# Recognition of a YncE family protein by an antibody Fv

The target, a YncE family protein or one domain of it: MIFYNAALKHLYVAVGNPGVIDIFDTEKLECIETVTTEAGAHTLAFDPSQNKVYAFLPQSHRAAAFIDQN

The starting Fv: VH: QVQLQESGGGLVQPRGSLKLSCAASGFTFRHYEMNWVRQAPGKGLEWVARIANIAHGGATYYADSVRDRFTISRDDSQSMLYLQMNNLKTEDTGIYYCVRDLIFFLFAYWGQGTTLTVSS VL: DIQLTQSPSSLAVSAGEKVTMNCKSSQNLFLENFGKNLLAWYRQKPGQSPKLLIYWGSNRYSGVPDRFTGSGSGTDFTLTISSVQAEDLAVYYCKQDTPLSTFGGGTKLEIK

The two are predicted to dock like this:
């Protein structure tokens, strides 16, 4: 699953195998971070008020979250 | 500066095998997805294979024209990309480029290519 | 599998003229969650490796002159060279940006 944060110009890409979220800076054309989630985590949600990214963790039956910054 | 140097091309008979190599430098190799792209003489570009980085479990992808005959692999400790080519056909003749993604499937960094000729 | 059809296959123009070439995709390349088209343009000068010119439909890659413009959306894309220079002699390829990338057949540009 992919989500674009236009305010930061960051692209979030959830990769369920092995279970990560890539954060791309679309201006610099760089991968700035890879966040570990868990296997099978394909689904993202985004809260623009806080630049907060949610990942749904199907094995743990939980949501993980992080705040993205410049 | 990103540098990609292909090697191992040559003349091979049909149904033969050959292994191409690509030596990479100037970047942290294990962090990047790598590709092979080929070009038959006087023809257009054809993507051949992709291998994901370590964070993505090294997943491999192949064009239908080479599936089950070619194997892409990488050695992150030596910064090497490989293409094992089996059961070669005359239509496999061409220049083979080693290609590193910039991000998100953008092909910004290309080697100079190595030539494979498949002929009797 | 996504097929890209480029037209024309070749053309010849005089230096300073405007050139337009097209790329048509068998599938919609606009990605709603990104707001961009997953389509890039590459230039291959004679005897050289390809170089990235345009990414995500309309963005110029670093070092690409302003005379190159990518436009279009969805299934129909255009590369325009506003005032062709002798160094623009090349074959131009479109590529769709997925794990199973595919290239168009190319448009050969010649300078009279």
């Amino acid at each position: 699953m992919i989500f674009y944060n236009a305010a930061l110009k960051h692209l979030y890409v959830a990769v369920g195998n092995p279970g990560v979220i890539d954060i791309f800076d679309t201006e610099k054309l760089e991968c700035i971070e890879t966040v570990t989630t868990e296997a099978g985590a394909h689904t993202l949600a985004f809260d623009p008020s806080q630049n907060k990214v949610y990942a749904f963790l199907p094995q743990s039956h939980r949501a993980a979250a992080f705040i993205d910054q410049n | 500066q990103v540098q990609l140097q292909e090697s191992g091309g040559g003349l091979v008979q049909p149904r033969g095998s050959l292994k191409l190599s690509c030596a990479a430098s100037g970047f942290t190799f294990r962090h990047y997805e790598m590709n092979w792209v080929r070009q038959a003489p006087g023809k257009g570009l054809e993507w051949v294979a992709r291998i994901a980085n370590i964070a993505h479990g090294g997943a491999t992808y192949y064009a239908d024209s080479v599936r089950d005959r070619f194997t892409i692999s990488r050695d992150d400790s030596q910064s090497m990309l490989y293409l094992q080519m089996n059961n070669l056909k005359t239509e496999d003749t061409g220049i083979y480029y080693c290609v590193r993604d910039l991000i998100f499937f953008l092909f910004a960094y290309w080697g100079q290519g190595t030539t494979l000729t498949v002929s009797s | 599998d996504i097929q890209l059809t480029q037209s024309p296959s070749s053309l010849a123009v005089s230096a300073g003229e405007k050139v337009t070439m097209n790329c048509k995709s068998s599938q919609n390349l606009f990605l709603e969650n990104f707001g961009k088209n997953l389509l890039a343009w590459y230039r291959q000068k004679p005897g050289q490796s390809p170089k990235l010119l345009i990414y995500w439909g309309s963005n110029r890659y670093s070092g690409v002159p302003d005379r190159f413009t990518g436009s279009g959306s969805g299934t129909d894309f255009t590369l325009t060279i506003s005032s062709v220079q002798a160094e623009d002699l090349a074959v131009y390829y479109c590529k769709q940006d997925t794990p199973l990338s595919t290239f168009g057949g190319g448009t050969k540009l010649e300078i009279k």

The site consisted mostly of strands. It offered nonpolar side chains at I2, Y4, L11, V15, F24 and L29, with polar groups at D22, T26 and E30. The Fv approached it mainly through CDR-H2, CDR-H3, CDR-L1 and CDR-L2.

Antibody residues are marked VH or VL and numbered sequentially along each chain; unmarked residues belong to the target. All structures and changes in binding described here were predicted, and none was measured. Each design was built on, and compared with, the current lead, initially the starting Fv.

## 1. VH F104N

VH F104, in CDR-H3, rested against I2 and L11. Its replacement by asparagine was predicted to destabilize the complex greatly, and no reliable binding pose emerged. A small amide probably made a poor substitute for a ring against these hydrocarbon side chains.

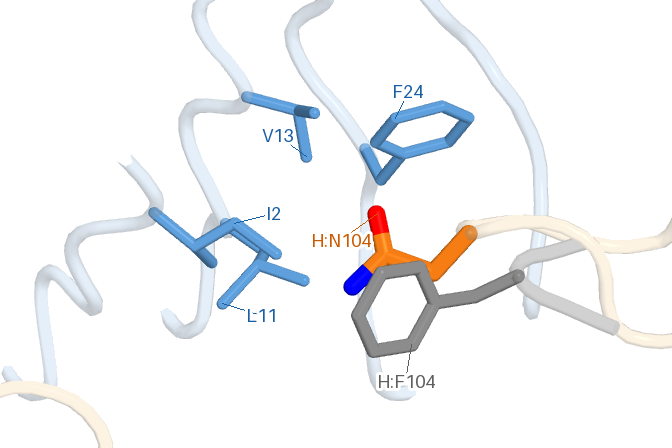
VH F104N near I2, L11, V13 and F24, with the old side chain gray, the new one orange and target residues blue. Here and below, any dashes link polar atoms that lie close in one sampled model; only those that persist from model to model count as bonds in the text.

## 2. VH A55P and VH I103R

VH A55, in CDR-H2, grazed P18, V20 and T34, while VH I103, in CDR-H3, lay against F24, L29 and E30. A large destabilization was predicted, with no dependable pose. Proline may have strained its loop, or arginine may have brought charge onto a largely nonpolar patch; the effects could not be separated.

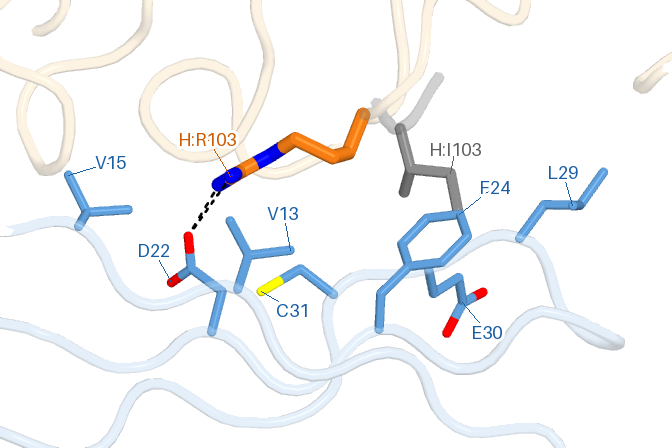
VH I103R near D22, F24, L29, E30 and C31.

## 3. VH A55K and VH L102Q

This design paired another replacement of the lightly engaged VH A55 with one of VH L102, which touched L29 from CDR-H3. Together they were predicted to stabilize the complex, and the design became the current lead.

VH K55 settled against T34. VH Q102 kept the L29 contact and added a hydrogen bond to that residue's backbone, something a leucine side chain cannot do. Either gain could have helped.

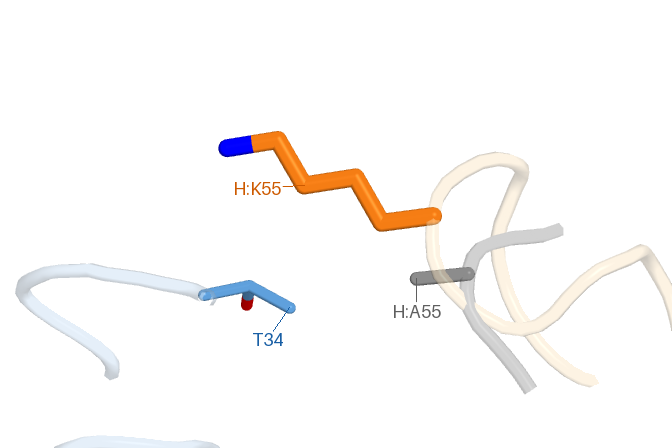
VH A55K beside T34.

## 4. VL N33V

VL N33, in CDR-L1, hydrogen-bonded to the backbone of I2, and its own backbone bonded to that of Y4. Predicted stability was essentially unchanged, so the current lead stayed.

Valine touched I2 without either bond. Elsewhere, VH I103 gained contact with C31 and VH F104 lost a contact it had with F24. The gains may have offset the losses.

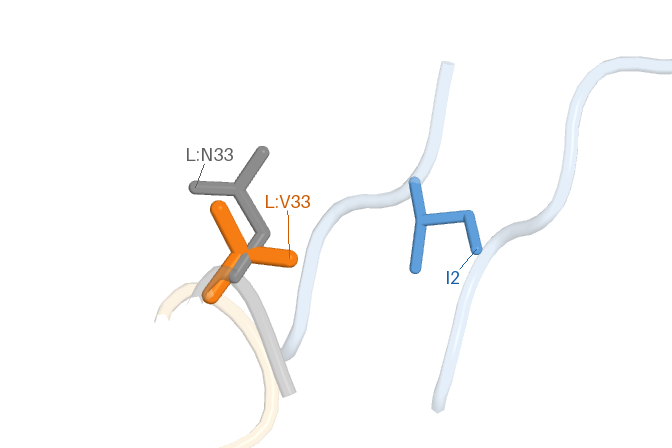
VL N33V beside I2.

## 5. VH I103L

Here VH I103, the neighbor of F24, L29 and E30, became its isomer. The replacement was predicted to destabilize the complex. Leucine retained F24 and L29 but lost E30, while VH H56 parted from V20 and VH F104 from F24. Since only the branching differed, side-chain shape apparently mattered as well as hydrophobicity.

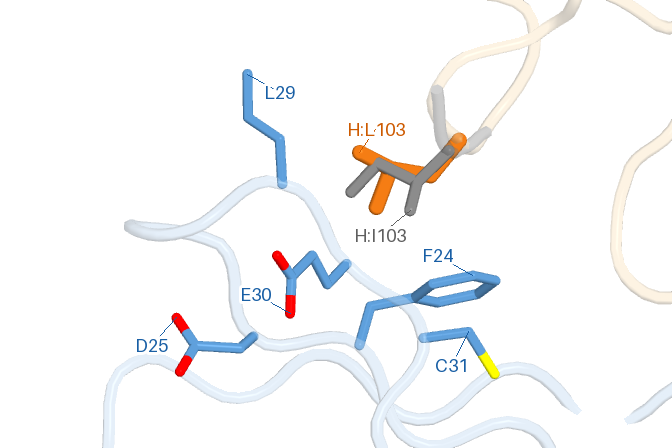
VH I103L near F24, L29, E30 and C31.

## 6. VH D101E, VH Q102L and VL L100R

VH D101 and VL L100, both in CDR3 loops, had no lasting target contacts; VH Q102 touched L29 and bonded to its backbone. The combination left predicted stability about the same and was not retained.

VH E101 and VL R100 also stayed clear of the target, and the restored leucine touched L29 without the hydrogen bond. That bond therefore seemed dispensable, unless the other replacements compensated.

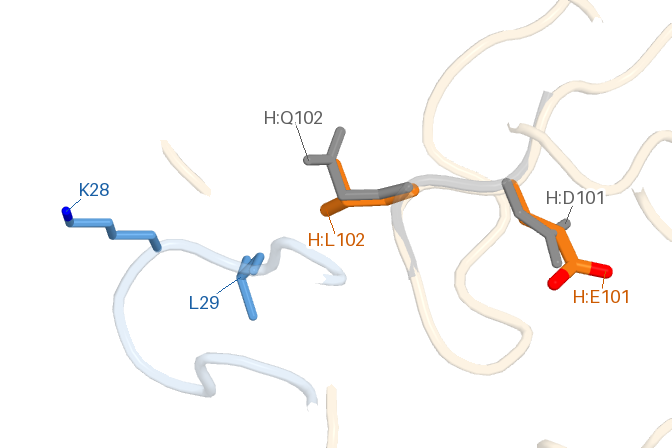
VH Q102L and VH D101E near K28 and L29.

## 7. VH K55R, VH I103D and VL F34W

VH K55 contacted T34, VH I103 covered F24, L29 and E30, and VL F34, in CDR-L1, met Y4, L11 and T26. Changing all three was predicted to destabilize the complex severely, and the Fv could not be placed with confidence. Aspartate was a plausible cause, putting negative charge beside nonpolar groups and E30, but the bulkier arginine and tryptophan may have contributed.

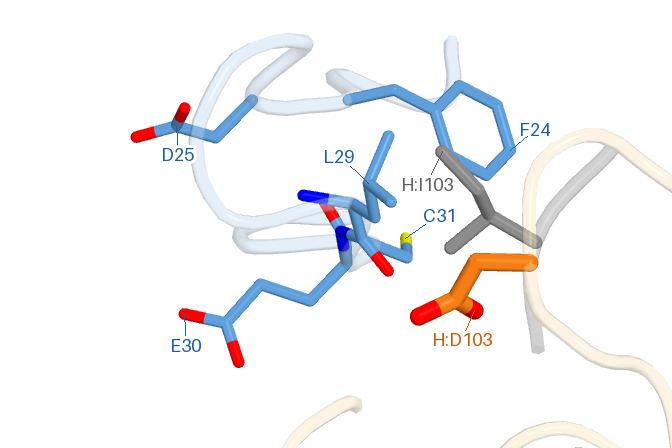
VH I103D near F24, D25, L29 and E30.

## 8. VH Q102R, VH I103V and VL Y61S

All three original residues, including VL Y61 in CDR-L2, converged on L29. The prediction was for strong destabilization, without a credible pose. Valine and serine both removed side-chain bulk, so L29 may have been left poorly covered, although arginine could also have fitted badly.

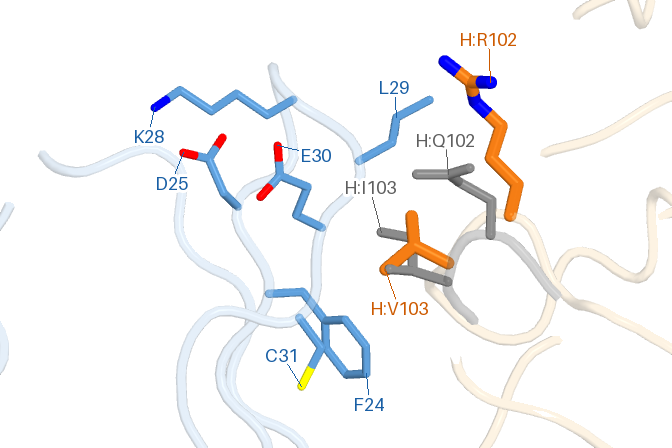
VH I103V and VH Q102R near F24, K28, L29 and E30.

## 9. VH F104L

In the current lead, VH F104 touched I2, L11 and F24. Leucine was predicted to stabilize the complex, and this design took over as the current lead.

VH L104 kept L11 and F24 while giving up I2, so added contact did not explain the gain. Set beside the asparagine result, it suggested that the position needed nonpolar character and accommodated a compact aliphatic group more easily than a ring.

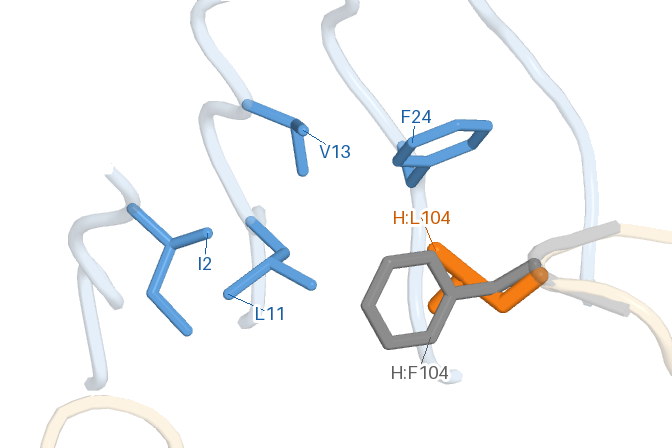
VH F104L near I2, L11, V13 and F24.

## 10. VH K55F, VH H56N and VL W56V

In CDR-H2, VH K55 touched T34, and VH H56 lay against V15 and V20 while hydrogen-bonding to D22. VL W56, in CDR-L2, covered T26 and L29. These replacements were predicted to destabilize the complex markedly, leaving no trustworthy pose. Losing the histidine and tryptophan rings may have weakened separate parts of the interface at once, but no single cause was established.

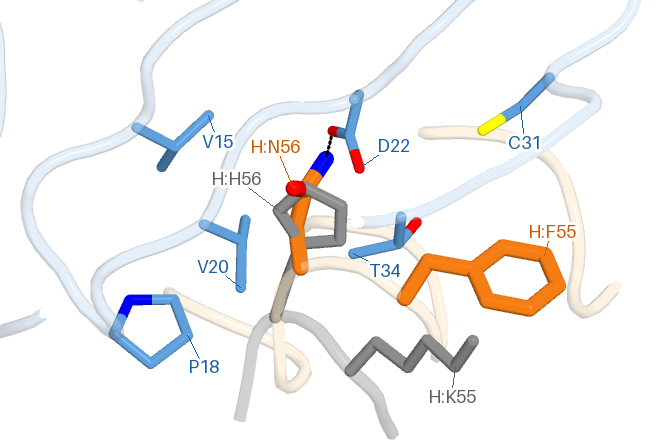
VH H56N and VH K55F near V15, V20, D22 and T34.

## 11. VL N33G

VL N33 now touched I2 and retained its backbone bond to Y4. Glycine had little effect on predicted stability, and the current lead stood. The I2 contact disappeared, but the Y4 bond, which needs no side chain, survived. As with valine, the asparagine side chain appeared expendable.

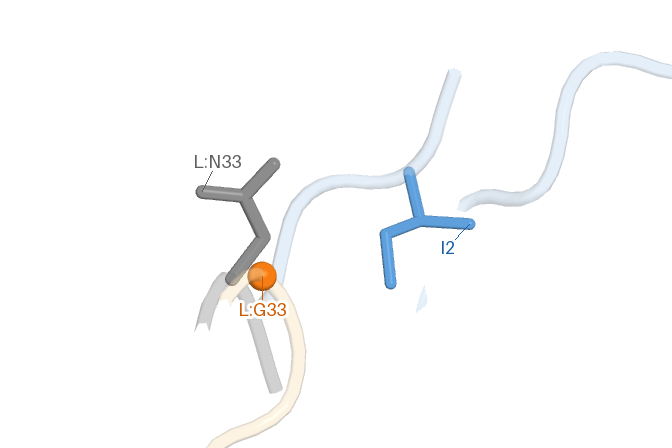
VL N33G beside I2.

## 12. VL E32S

VL E32, in CDR-L1, made no persistent contact with the target. Serine was predicted neither to stabilize nor to destabilize the complex appreciably, and was not kept. It made no lasting contact either, which probably explained the indifference.

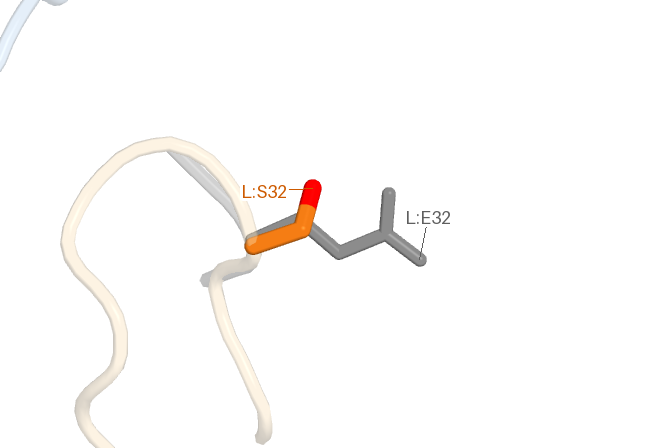
VL E32S, with no target residue close enough to be drawn.

## 13. VH F105Y, VL L31E and VL N33G

VH F105, in CDR-H3, had no steady target partner. VL L31 and VL N33 both touched I2 from CDR-L1, and the latter also bonded to the Y4 backbone. Stabilization was predicted, and all three replacements entered the current lead.

VH Y105 remained off the target, VL E31 still touched I2, and VL G33 preserved the backbone bond. These contacts did not account for the improvement. Glycine alone had been neutral, pointing to the other replacements or to the combination.

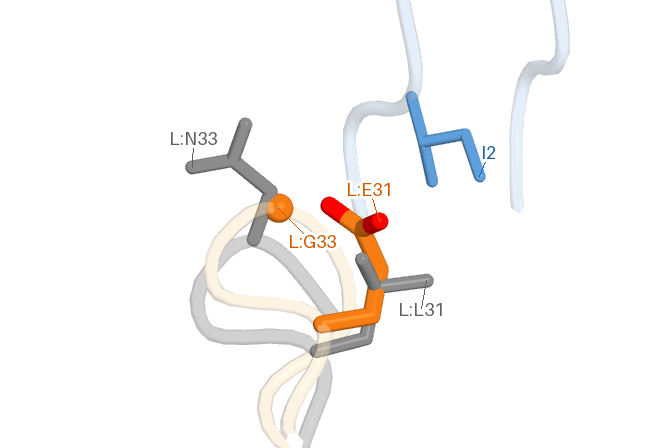
VL N33G and VL L31E beside I2.

## 14. VL F34L

The ring of VL F34 spanned Y4, L11 and T26. Exchanging it for leucine was predicted to destabilize the complex. Only the L11 contact remained, and VH L104 lost its own contact with L11. Leucine was probably too small to bridge this patch, and the ring may also have helped position CDR-H3.

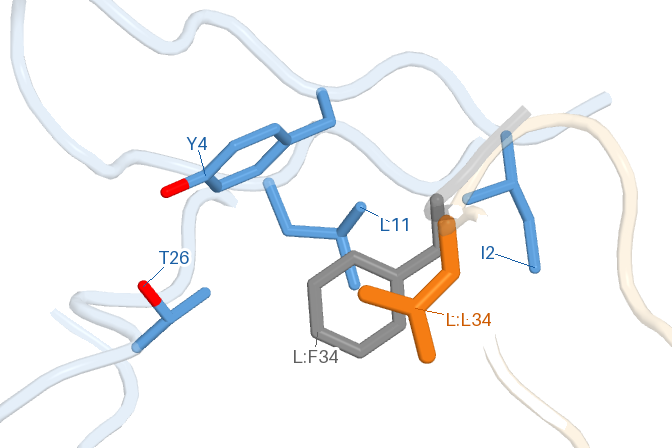
VL F34L near I2, Y4, L11 and T26.

## 15. VH L104Y and VL F34L

VH L104 touched L11 and F24, and VL F34 touched Y4, L11 and T26. The paired replacement was predicted to destabilize the complex substantially.

VL L34 again reached only L11. VH Y104 met I2 and V13 instead of the leucine's partners, and VH H56 lost V15 and V20. The penalty exceeded that of VL F34L alone, suggesting that tyrosine's bulk or hydroxyl group disturbed the fit further.

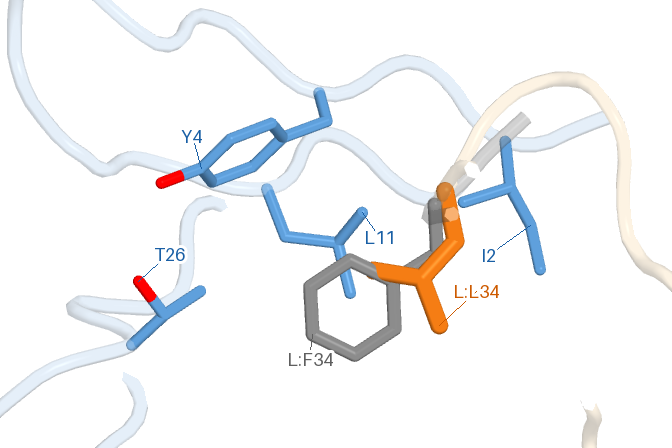
VL F34L, from the paired replacement, near I2, Y4, L11 and T26.

## 16. VH H56K

VH H56 contacted V15 and V20 and hydrogen-bonded to D22. With lysine, predicted stability hardly moved, and the current lead was kept.

VH K56 formed a salt bridge with D22 and touched P18 and V20, but lost V15. The acidic VH E33 also came close to D22. That repulsion and the lost contact may have cancelled the benefit of the ion pair.

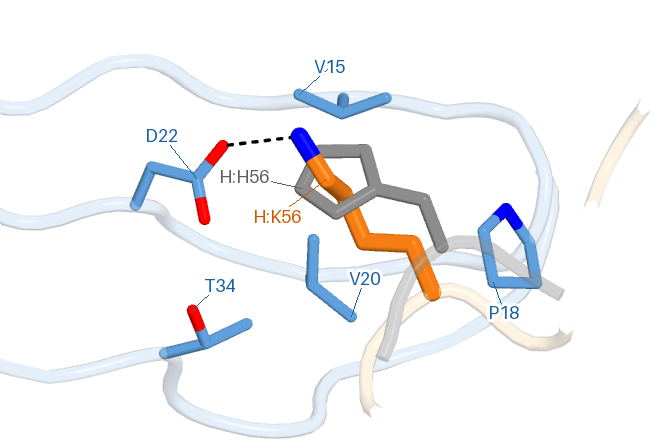
VH H56K near V15, P18, V20 and D22.

## The resulting Fv

The best design overall was design 13: VH: QVQLQESGGGLVQPRGSLKLSCAASGFTFRHYEMNWVRQAPGKGLEWVARIANIKHGGATYYADSVRDRFTISRDDSQSMLYLQMNNLKTEDTGIYYCVRDQILYLFAYWGQGTTLTVSS VL: DIQLTQSPSSLAVSAGEKVTMNCKSSQNLFEEGFGKNLLAWYRQKPGQSPKLLIYWGSNRYSGVPDRFTGSGSGTDFTLTISSVQAEDLAVYYCKQDTPLSTFGGGTKLEIK

It carried VH A55K, VH L102Q, VH F104L, VH F105Y, VL L31E and VL N33G. Together these were predicted to stabilize the complex greatly relative to the start, although the modelled interface was only moderately certain.

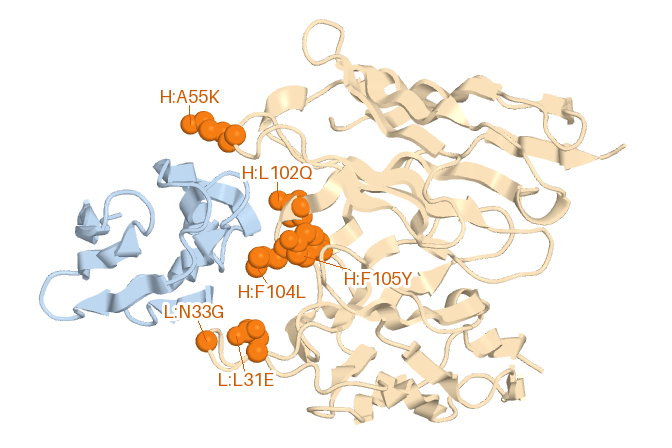
The final complex, with the target pale blue, the Fv pale orange and side chains that differ from the start as orange spheres.

## What the target asks of a binder

The predictions favored a closely fitted nonpolar core: isoleucine at VH 103 against F24, L29 and E30, leucine at VH 104 against L11 and F24, and phenylalanine at VL 34 across Y4, L11 and T26. VL Y55, VL W56 and VL Y61 formed an aromatic cover for L29, though none was tested alone.

Polar residues suited the periphery. Histidine or lysine at VH 56 could partner D22, and lysine at VH 55 and glutamine at VH 102 were favored as a pair. VL 32 and VL 33 tolerated the replacements tried.

The predictions argued against asparagine or tyrosine at VH 104, a smaller residue at VL 34, and even a change of branching at VH 103. Charged residues at VH 103 also looked risky, although they appeared only alongside other replacements.